# Reshaping a minibinder against a Leptospiraceae ferredoxin

The target was the ferredoxin component of a benzene 1,2-dioxygenase system from Leptospiraceae, and the binder was a helical miniprotein of 87 residues.

Target sequence: MSFRKLAKLSEIENGKVKVIETRYNRIGITSLDGNIYAFEDVCTHDGEAISEGELCGDVITCPRHEAQFSIKTGKALCMPAVENLPVYPVRIVDDSVEVDLED

Starting binder sequence: MDIKNMTIEELAEAAKRQAENKSLMPLTMMQALRLIKAAIKKAPDNKELALEIAERLIASALRLLPESERREIGERQIERARRMIEN

This is the structural model for those sequences.
């Protein structure tokens, strides 16, 4: 529904995932090639955090069952991932990273 | 399933069917989580019903997981749902 501030820009490191938990979401934020991406930090199969998995390029690998997702598009890339990972629009306002978590 | 247009009563009945009817395809955990969020938003004043719905939906989704993982993951997902409800 609307953008909200989840992080300061200075907290986002290239190739590393910053995790922010809100009431309804657990959000992973990372920088890749100068762009900031936000995704739901929930493996679609078991509901567990995916942010602790290995991030190689734009691909994150679940540490428990090795499901893989694109953090740019959310696309499920290999089994057991069959459902795409939610990804969210991001904007930078001043020194803040804002993410649209709604609908 | 048209979550946007469902009443909380319809959602509760769907969660009951999902948990009790072993012939239905189990939900993925992401699908269950989406329905849990919807239940909380549709009935903000009825935390007991929201939790009942959440437990049923999680129970369905756990059936897609190996039996050895169900207790630990189920406990974590129920606690997450409880935090959503209480917040």
């Amino acid at each position: 529904m609307s953008f909200r501030k989840l992080a300061k820009l200075s907290e986002i490191e290239n190739g590393k995932v910053k995790v922010i938990e809100t009431r309804y979401n657990r959000i992973g934020i990372t920088s890749l090639d100068g762009n900031i991406y936000a995704f739901e930090d929930v493996c679609t199969h078991d509901g567990e955090a995916i942010s602790e998995g290995e991030l190689c390029g734009d691909v994150i690998t679940c540490p428990r069952h090795e499901a893989q997702f694109s953090i740019k598009t959310g696309k499920a890339l290999c089994m057991p991932a069959v459902e795409n990972l939610p990804v969210y629009p991001v904007r930078i306002v001043d020194d803040s990273v804002e993410v649209d978590l709604e609908d | 399933m048209d979550i946007k247009n469902m009443t909380i009563e319809e959602l509760a009945e769907a969660a009951k069917r999902q948990a009790e009817n072993k012939s239905l395809m189990p939900l993925t955990m992401m699908q269950a989580l989406r329905l849990i969020k919807a239940a909380i938003k549709k009935a903000p004043d009825n935390k007991e019903l929201a939790l009942e719905i959440a437990e049923r939906l999680i129970a369905s989704a756990l059936r897609l997981l190996p039996e050895s993982e169900r207790r630990e993951i189920g406990e974590r997902q129920i606690e997450r749902a409880r935090r959503m409800i209480e917040n």

The site lay mostly on target loops, including Arg23 to Asn25, Val42 to Glu48, and those carrying His65 and Glu83. Strands contributed target Glu21, Arg26 and Glu40. The starting binder faced this surface mainly with helices 2 and 4.

Nothing was tested in the laboratory: all structures and effects on binding were computed predictions. Each step made one or more replacements in the running best binder and was judged against it.

## Step 1

Lys37→Arg in helix 2 and Gln77→Arg in helix 4 were together expected to enhance affinity. Like the lysine, binder Arg37 lay against target Tyr24 and hydrogen-bonded to its backbone, but it added a salt bridge to target Glu40. Position 77 stayed against target Gly47, trading hydrogen bonds with that residue and Glu48 for a salt bridge to Glu48. Binder Arg80 meanwhile switched from target Glu40 to Glu21.

Arginine's long reach and broad charged tip probably suited these carboxylates, although neither replacement was tested alone. Both were carried forward.

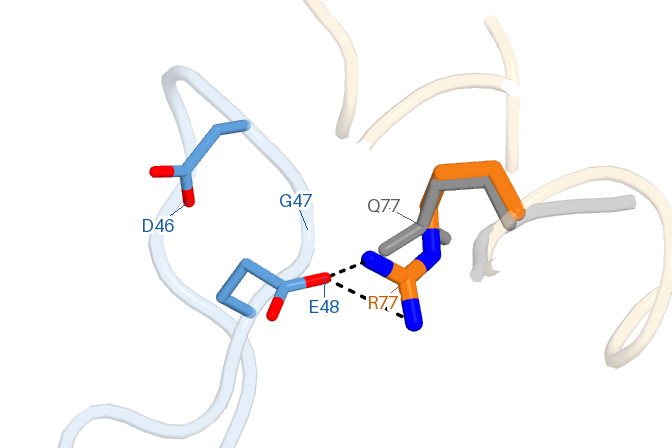
Gln77→Arg is shown with the old side chain in gray, the new one in orange, and target Asp46, Gly47 and Glu48 in blue. These views use one predicted model apiece and draw its polar contacts as dashes; the description keeps to bonds found in a majority of the models.

## Step 2

With Met29→Thr and Ile40→Val in helix 2, and Leu64→Ile in helix 3, the modelled interface improved. Binder Met29 had rested on target Asp46 and Gly47. The threonine instead sat against target Thr44, hydrogen-bonded to its backbone, and made a backbone hydrogen bond to target Glu83. Binder Met30 also gained a bond to that glutamate while leaving target Val42 and Thr44.

Binder Val40 preserved the contact with target Tyr24, and Ile64 reached target His45, whereas the leucine had lacked a steady partner. These branched side chains may have fitted the loops more closely. All three entered the running best.

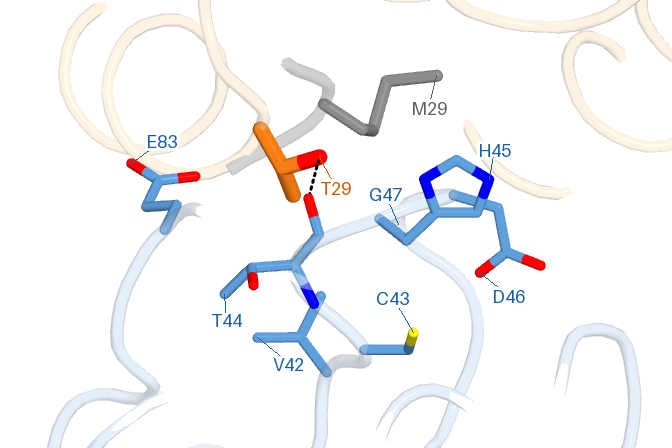
Met29→Thr is shown beside the target's Val42 to Gly47 stretch and Glu83.

## Step 3

Glu69→Asn and Arg77→Ser, both in helix 4, made the modelled interaction much weaker. Binder Glu69 had hydrogen-bonded to target His65, while Arg77 had lain against target Gly47 and bonded to the backbone of Asp46. Shorter side chains might not have spanned those gaps, but the variant could not be placed reliably on the target, so its contacts were unknown. It was dropped.

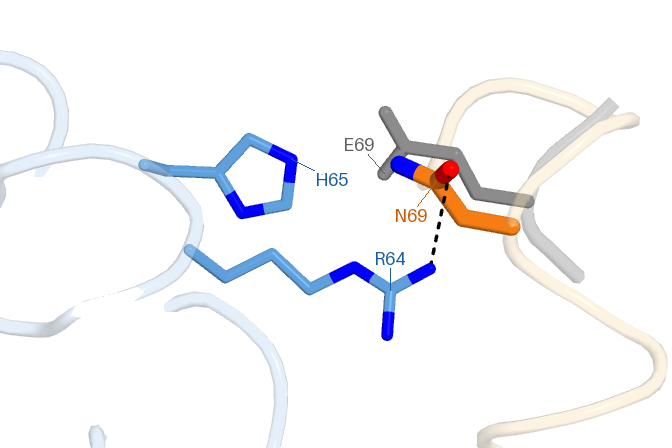
Glu69→Asn is shown near target Arg64 and His65.

## Step 4

Arg37→Lys in helix 2 and Arg83→Leu in helix 4 were expected to reduce affinity. The lysine still touched target Tyr24 but lacked the arginine's hydrogen bond to that residue's backbone and its salt bridges to target Glu40 and Glu102. The leucine gave up a salt bridge to target Glu21 and found no steady contact. Binder Arg34 also lost its bridge to target Glu102.

A thinner network of charge pairs was a plausible cause, though this step could not apportion the loss. Both arginines stayed.

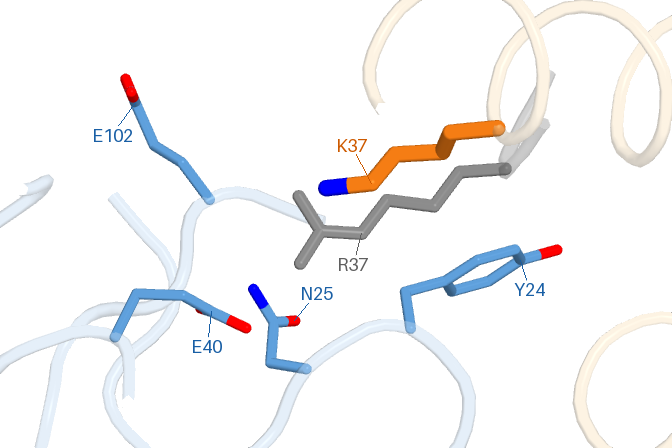
Arg37→Lys is shown among target Tyr24, Asn25, Glu40 and Glu102.

## Step 5

After Lys41→Leu in helix 2 and Ile85→Leu in helix 4, the modelled interface deteriorated sharply. Binder Lys41 had leaned on target Tyr24, and the backbone of binder Ile85 had hydrogen-bonded to target Arg23. No dependable arrangement emerged for the variant. Leucine could in principle have supplied either interaction, so the old contacts did not explain the size of the loss. Neither replacement was kept.

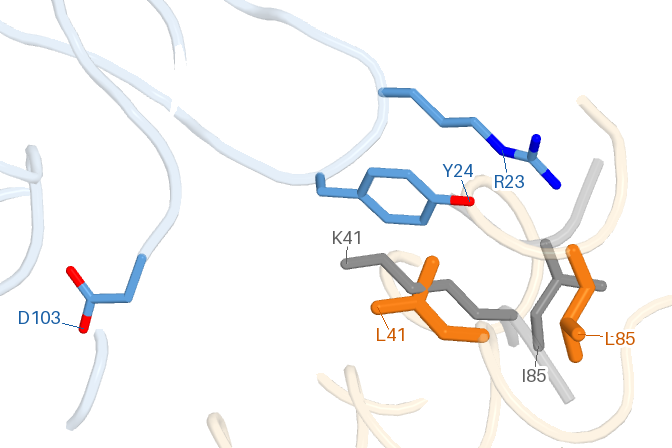
Lys41→Leu and Ile85→Leu are shown with target Arg23, Tyr24 and Asp103.

## Step 6

Thr29→Asp in helix 2, with Arg76→Lys and Arg77→Ala in helix 4, was expected to reduce affinity greatly. The threonine had bonded to target Thr44 and Glu83, binder Arg76 had paired with target Glu48, and binder Arg77 had held target Asp46 and Gly47.

The new contacts were too uncertain to read. Adding a negative charge and removing a positive one beside an acidic loop was probably unfavorable, and the running best stood.

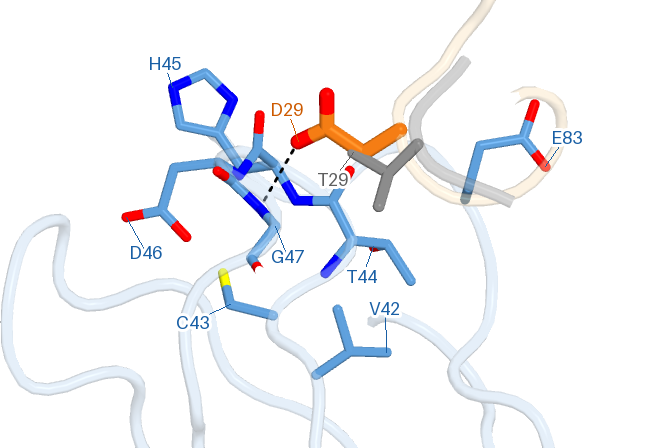
Thr29→Asp is shown beside target Val42 to Gly47 and Glu83.

## Step 7

Thr29→Tyr and Leu33→Tyr in helix 2, combined with Ile64→Asn in helix 3, left the modelled interaction far weaker. Binder Thr29 had fitted against target Thr44, Leu33 had only grazed target Glu40, and Ile64 had rested on target His45. The variant's position was unresolved. The aromatic rings may have crowded the surface, or asparagine may have been a poor substitute for a nonpolar contact. The set was discarded.

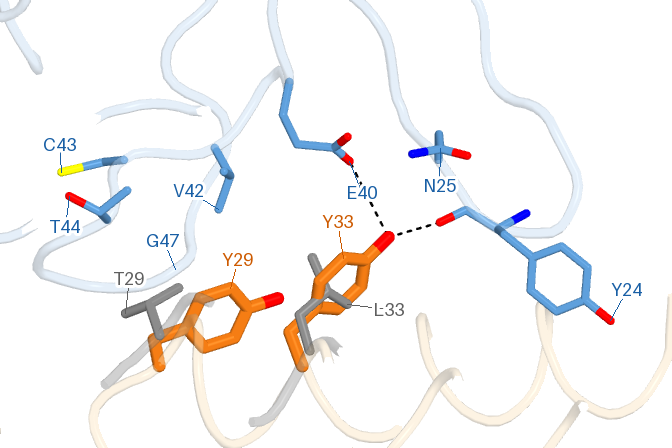
Thr29→Tyr and Leu33→Tyr are shown with target residues including Tyr24, Glu40, Val42 and Thr44.

## Step 8

Met30→Phe and Leu33→Val, both in helix 2, caused the modelled interface to deteriorate severely. The methionine had lain against target Glu83 and Pro86. Phenylalanine kept the Pro86 contact and the backbone bond to Glu83, but its side chain left Glu83 and met target Glu40 and Val42. Valine lost the leucine's faint contact with target Glu40.

Farther away, binder Arg77 and Ile85 lost their hydrogen bonds to target Asp46 and Arg23, respectively. The local repacking may therefore have disturbed the seating of helix 4. The pair was not retained.

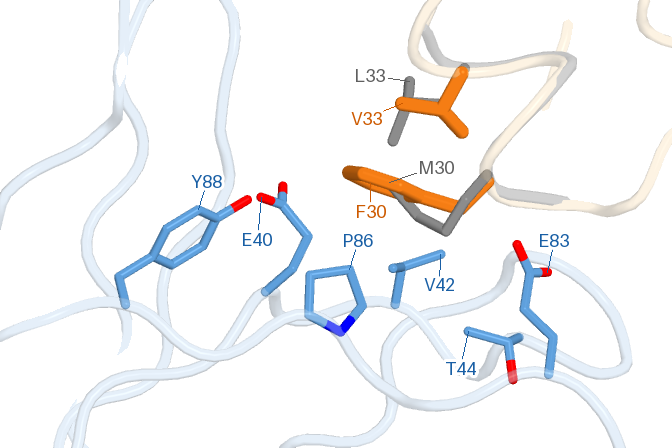
Met30→Phe and Leu33→Val are shown with target residues including Glu40, Val42, Glu83 and Pro86.

## Step 9

With Met30→His in helix 2 and Glu69→Leu in helix 4, the modelled interaction became much weaker. Histidine put a rigid, polar ring where flexible methionine had met target Glu83 and Pro86, and leucine could not reproduce the glutamate's hydrogen bond to target His65. Either could have mattered, but there was no trustworthy complex to inspect. The running best was unchanged.

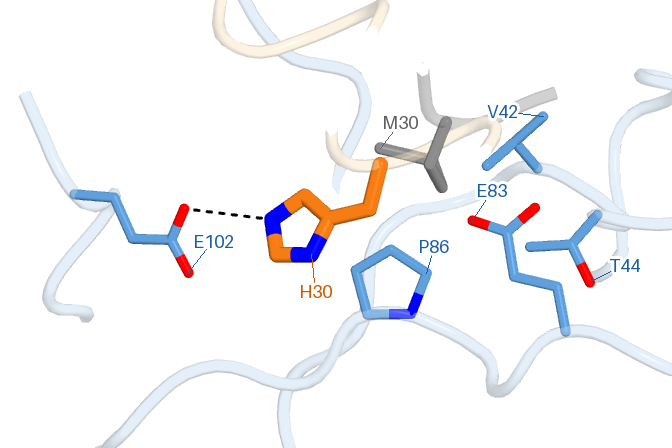
Met30→His is shown among target Val42, Thr44, Glu83, Pro86 and Glu102.

## Step 10

Arg83→Asp in helix 4 left predicted affinity about the same. The arginine had formed a salt bridge to target Glu21 while sitting close to the positive target Arg26, and the aspartate made no lasting contact. Attraction and repulsion may have roughly cancelled.

This suggested that the loss in step 4 owed more to binder position 37 than to 83. With nothing gained, Arg83 remained.

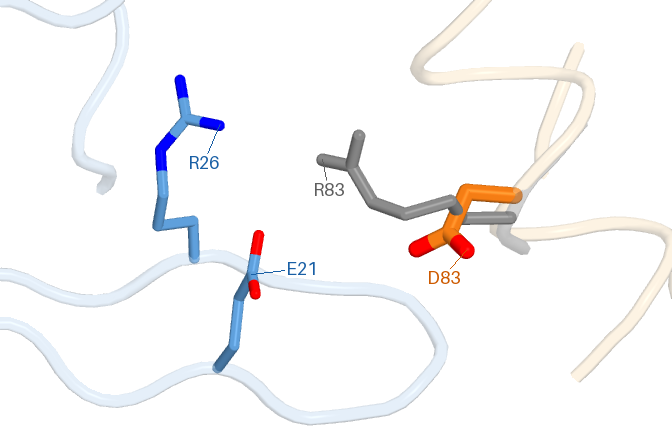
Arg83→Asp is shown near target Glu21 and Arg26.

## Step 11

Arg76→Gln in helix 4 was expected to reduce affinity sharply. The arginine had lain along target Glu48 and formed a salt bridge with it, which a shorter, neutral glutamine could not do. The variant had no reliable placement on the target. Because the replacement came alone, the loss could be assigned to this position, with the missing charge pair as the likely reason. Arg76 was kept.

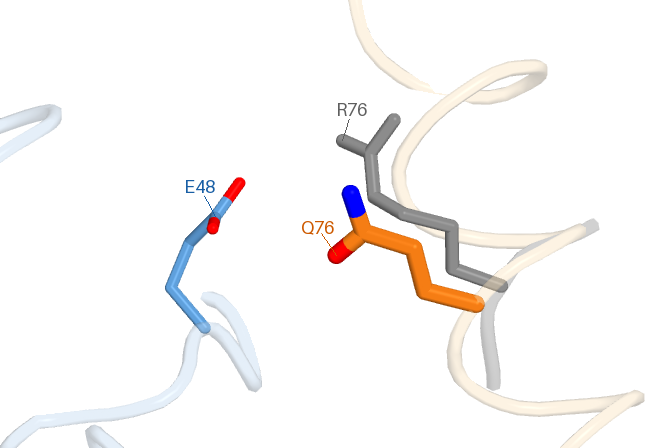
Arg76→Gln is shown beside target Glu48.

## Step 12

Leu11→Ile in helix 1 and Leu65→Val in a loop made the modelled interaction stronger. Binder position 11 had no steady target contact before or after, and the valine touched target His45 and Asp46 as the leucine had. Binder Arg77 gained packing against target Asp46.

The smaller valine may have let the surfaces settle closer, although an indirect effect from helix 1 was also possible. Both replacements were carried forward.

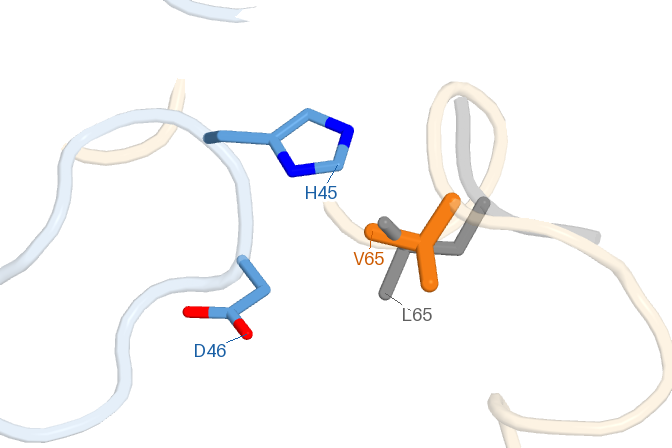
Leu65→Val is shown with target His45 and Asp46.

## Step 13

Following Met30→Trp, Ile64→Thr and Glu69→Tyr, in helices 2, 3 and 4 respectively, the modelled interface deteriorated greatly. The methionine had contacted target Glu83 and Pro86, the isoleucine target His45, and the glutamate target His65. No credible binding arrangement was found, and the variant was set aside.

Every ring tried at binder position 30 had accompanied a large loss. That hinted at limited room, though other replacements were always present.

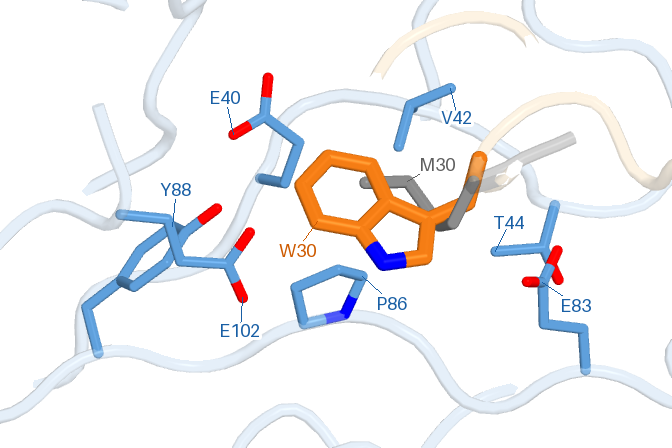
Met30→Trp is shown with the variant laid onto the earlier design's pose, near target residues including Val42, Glu83 and Pro86.

## Step 14

Arg77→Glu and Arg80→Lys in helix 4 were expected to reduce affinity by a wide margin. The glutamate only brushed target Asp46 and Gly47, where arginine had packed and hydrogen-bonded. The lysine bonded to the backbone of target Gly47, abandoning a salt bridge to target Glu40 and contact with Arg26.

Binder Ile73 left target Asp46 and Glu48 for target Arg64, which also formed salt bridges with binder Glu69 and Glu72. This pattern suggested that the helix had shifted, perhaps repelled by the acidic loop. Neither replacement was adopted.

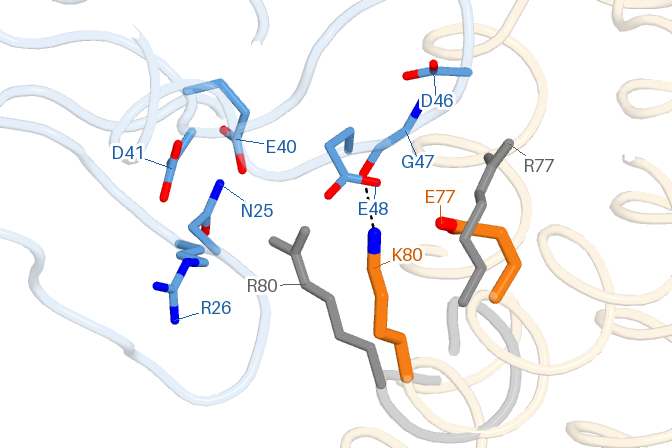
Arg80→Lys and Arg77→Glu are shown with target residues including Arg26, Glu40, Asp46, Gly47 and Glu48.

## Step 15

Thr28→Ser in a loop, Ile64→Tyr in helix 3 and Met84→Phe in helix 4 made the modelled interaction far weaker. The threonine had touched and hydrogen-bonded to target Glu83, the isoleucine had met target His45, and the methionine had lain across target Arg23 and Tyr24. Losing a methyl group or adding bulky rings could have spoiled the fit, but the variant's geometry was too uncertain to tell. The running best stood.

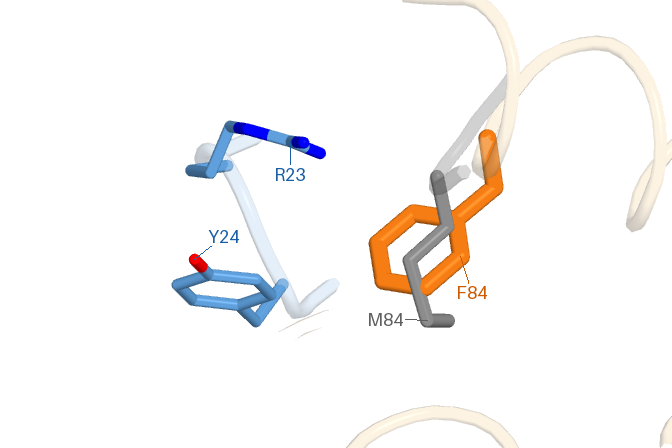
Met84→Phe is shown beside target Arg23 and Tyr24.

## Step 16

When Leu62→Asn in helix 3 was paired with Met84→Phe in helix 4, the modelled interface deteriorated. Phenylalanine still touched target Tyr24 but lost the methionine's packing and backbone hydrogen bond with target Arg23. Asparagine lost a marginal contact with target Asp46. Elsewhere, binder Ile73 left target Glu48, while binder Arg80 gained a bond to the backbone of target Asp41.

The ring may have fitted less well, or the polar asparagine may have disturbed the binder's own packing. Both were dropped.

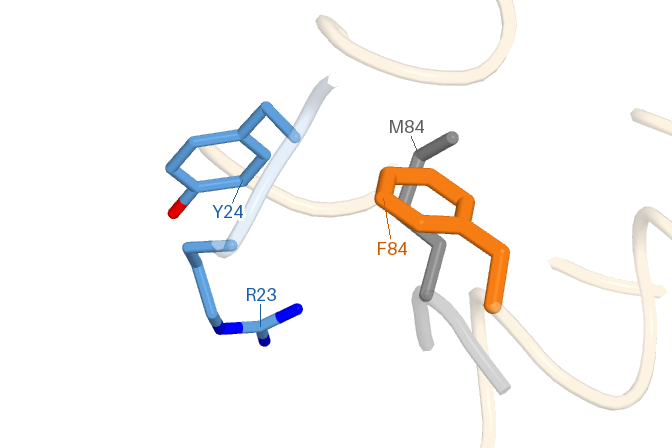
Met84→Phe is shown in this variant with target Arg23 and Tyr24.

## Step 17

Asn21→Asp, in a binder loop, was expected to enhance affinity. Neither side chain made steady contact with the target, so the contacts offered no explanation. The replacement was kept.

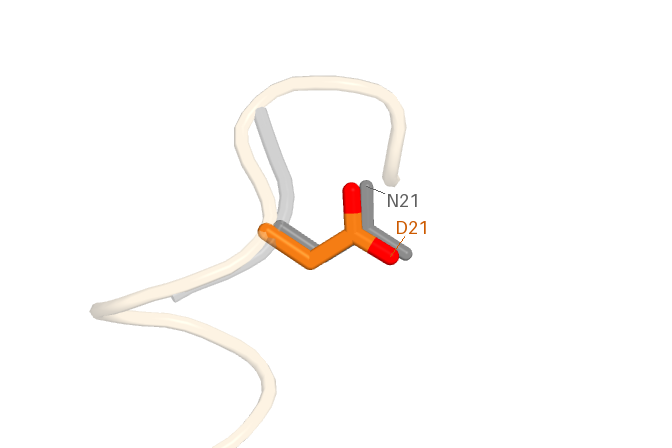
Asn21→Asp is shown with no target residue close enough to be drawn.

## The resulting design

The design from step 17 was the overall best, with a confidently modelled interface and a predicted interaction far stronger than at the start. It carried Leu11→Ile, Asn21→Asp, Met29→Thr, Lys37→Arg, Ile40→Val, Leu64→Ile, Leu65→Val and Gln77→Arg.

Final binder sequence: MDIKNMTIEEIAEAAKRQAEDKSLMPLTTMQALRLIRAAVKKAPDNKELALEIAERLIASALRIVPESERREIGERRIERARRMIEN

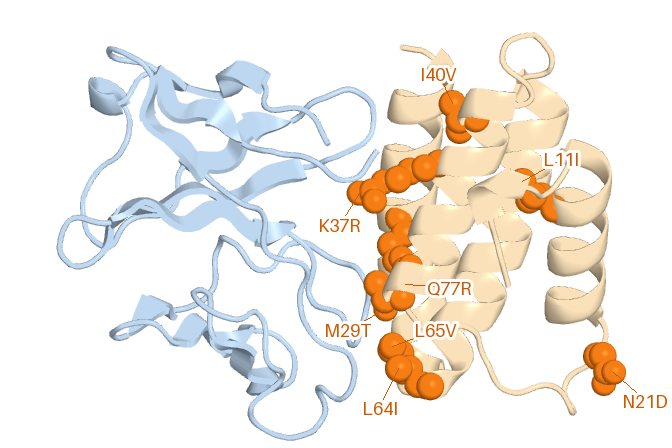
The whole final complex is shown with the target in pale blue, the binder in pale orange, and side chains that differ from the start as orange spheres.

## What this target wants from a binder

The predictions favored arginines facing the target's acidic residues: binder Arg76 at target Glu48, Arg77 along target Asp46 and Gly47, Arg37 between target Glu40 and Glu102, and Arg80 between target Glu21 and Glu40. The evidence was cleanest for Arg76, whereas binder Arg83, close to target Arg26, appeared dispensable.

Around these charges, the favored designs had compact or flexible side chains. Binder Thr28, Thr29 and Met30 covered target Thr44, Glu83 and Pro86, while binder Ile64 and Val65 met target His45 and Asp46. Binder Val40, Lys41 and Met84 gathered around target Tyr24, and binder Glu69 supplied a hydrogen bond to target His65.

The predictions disfavored aromatic rings at binder positions 29, 30, 64 and 84, acidic residues at 29 or 77, shorter side chains at 76 or 77, and replacing Glu69. Most of those replacements came in groups, so they were grounds for caution rather than rules for single positions.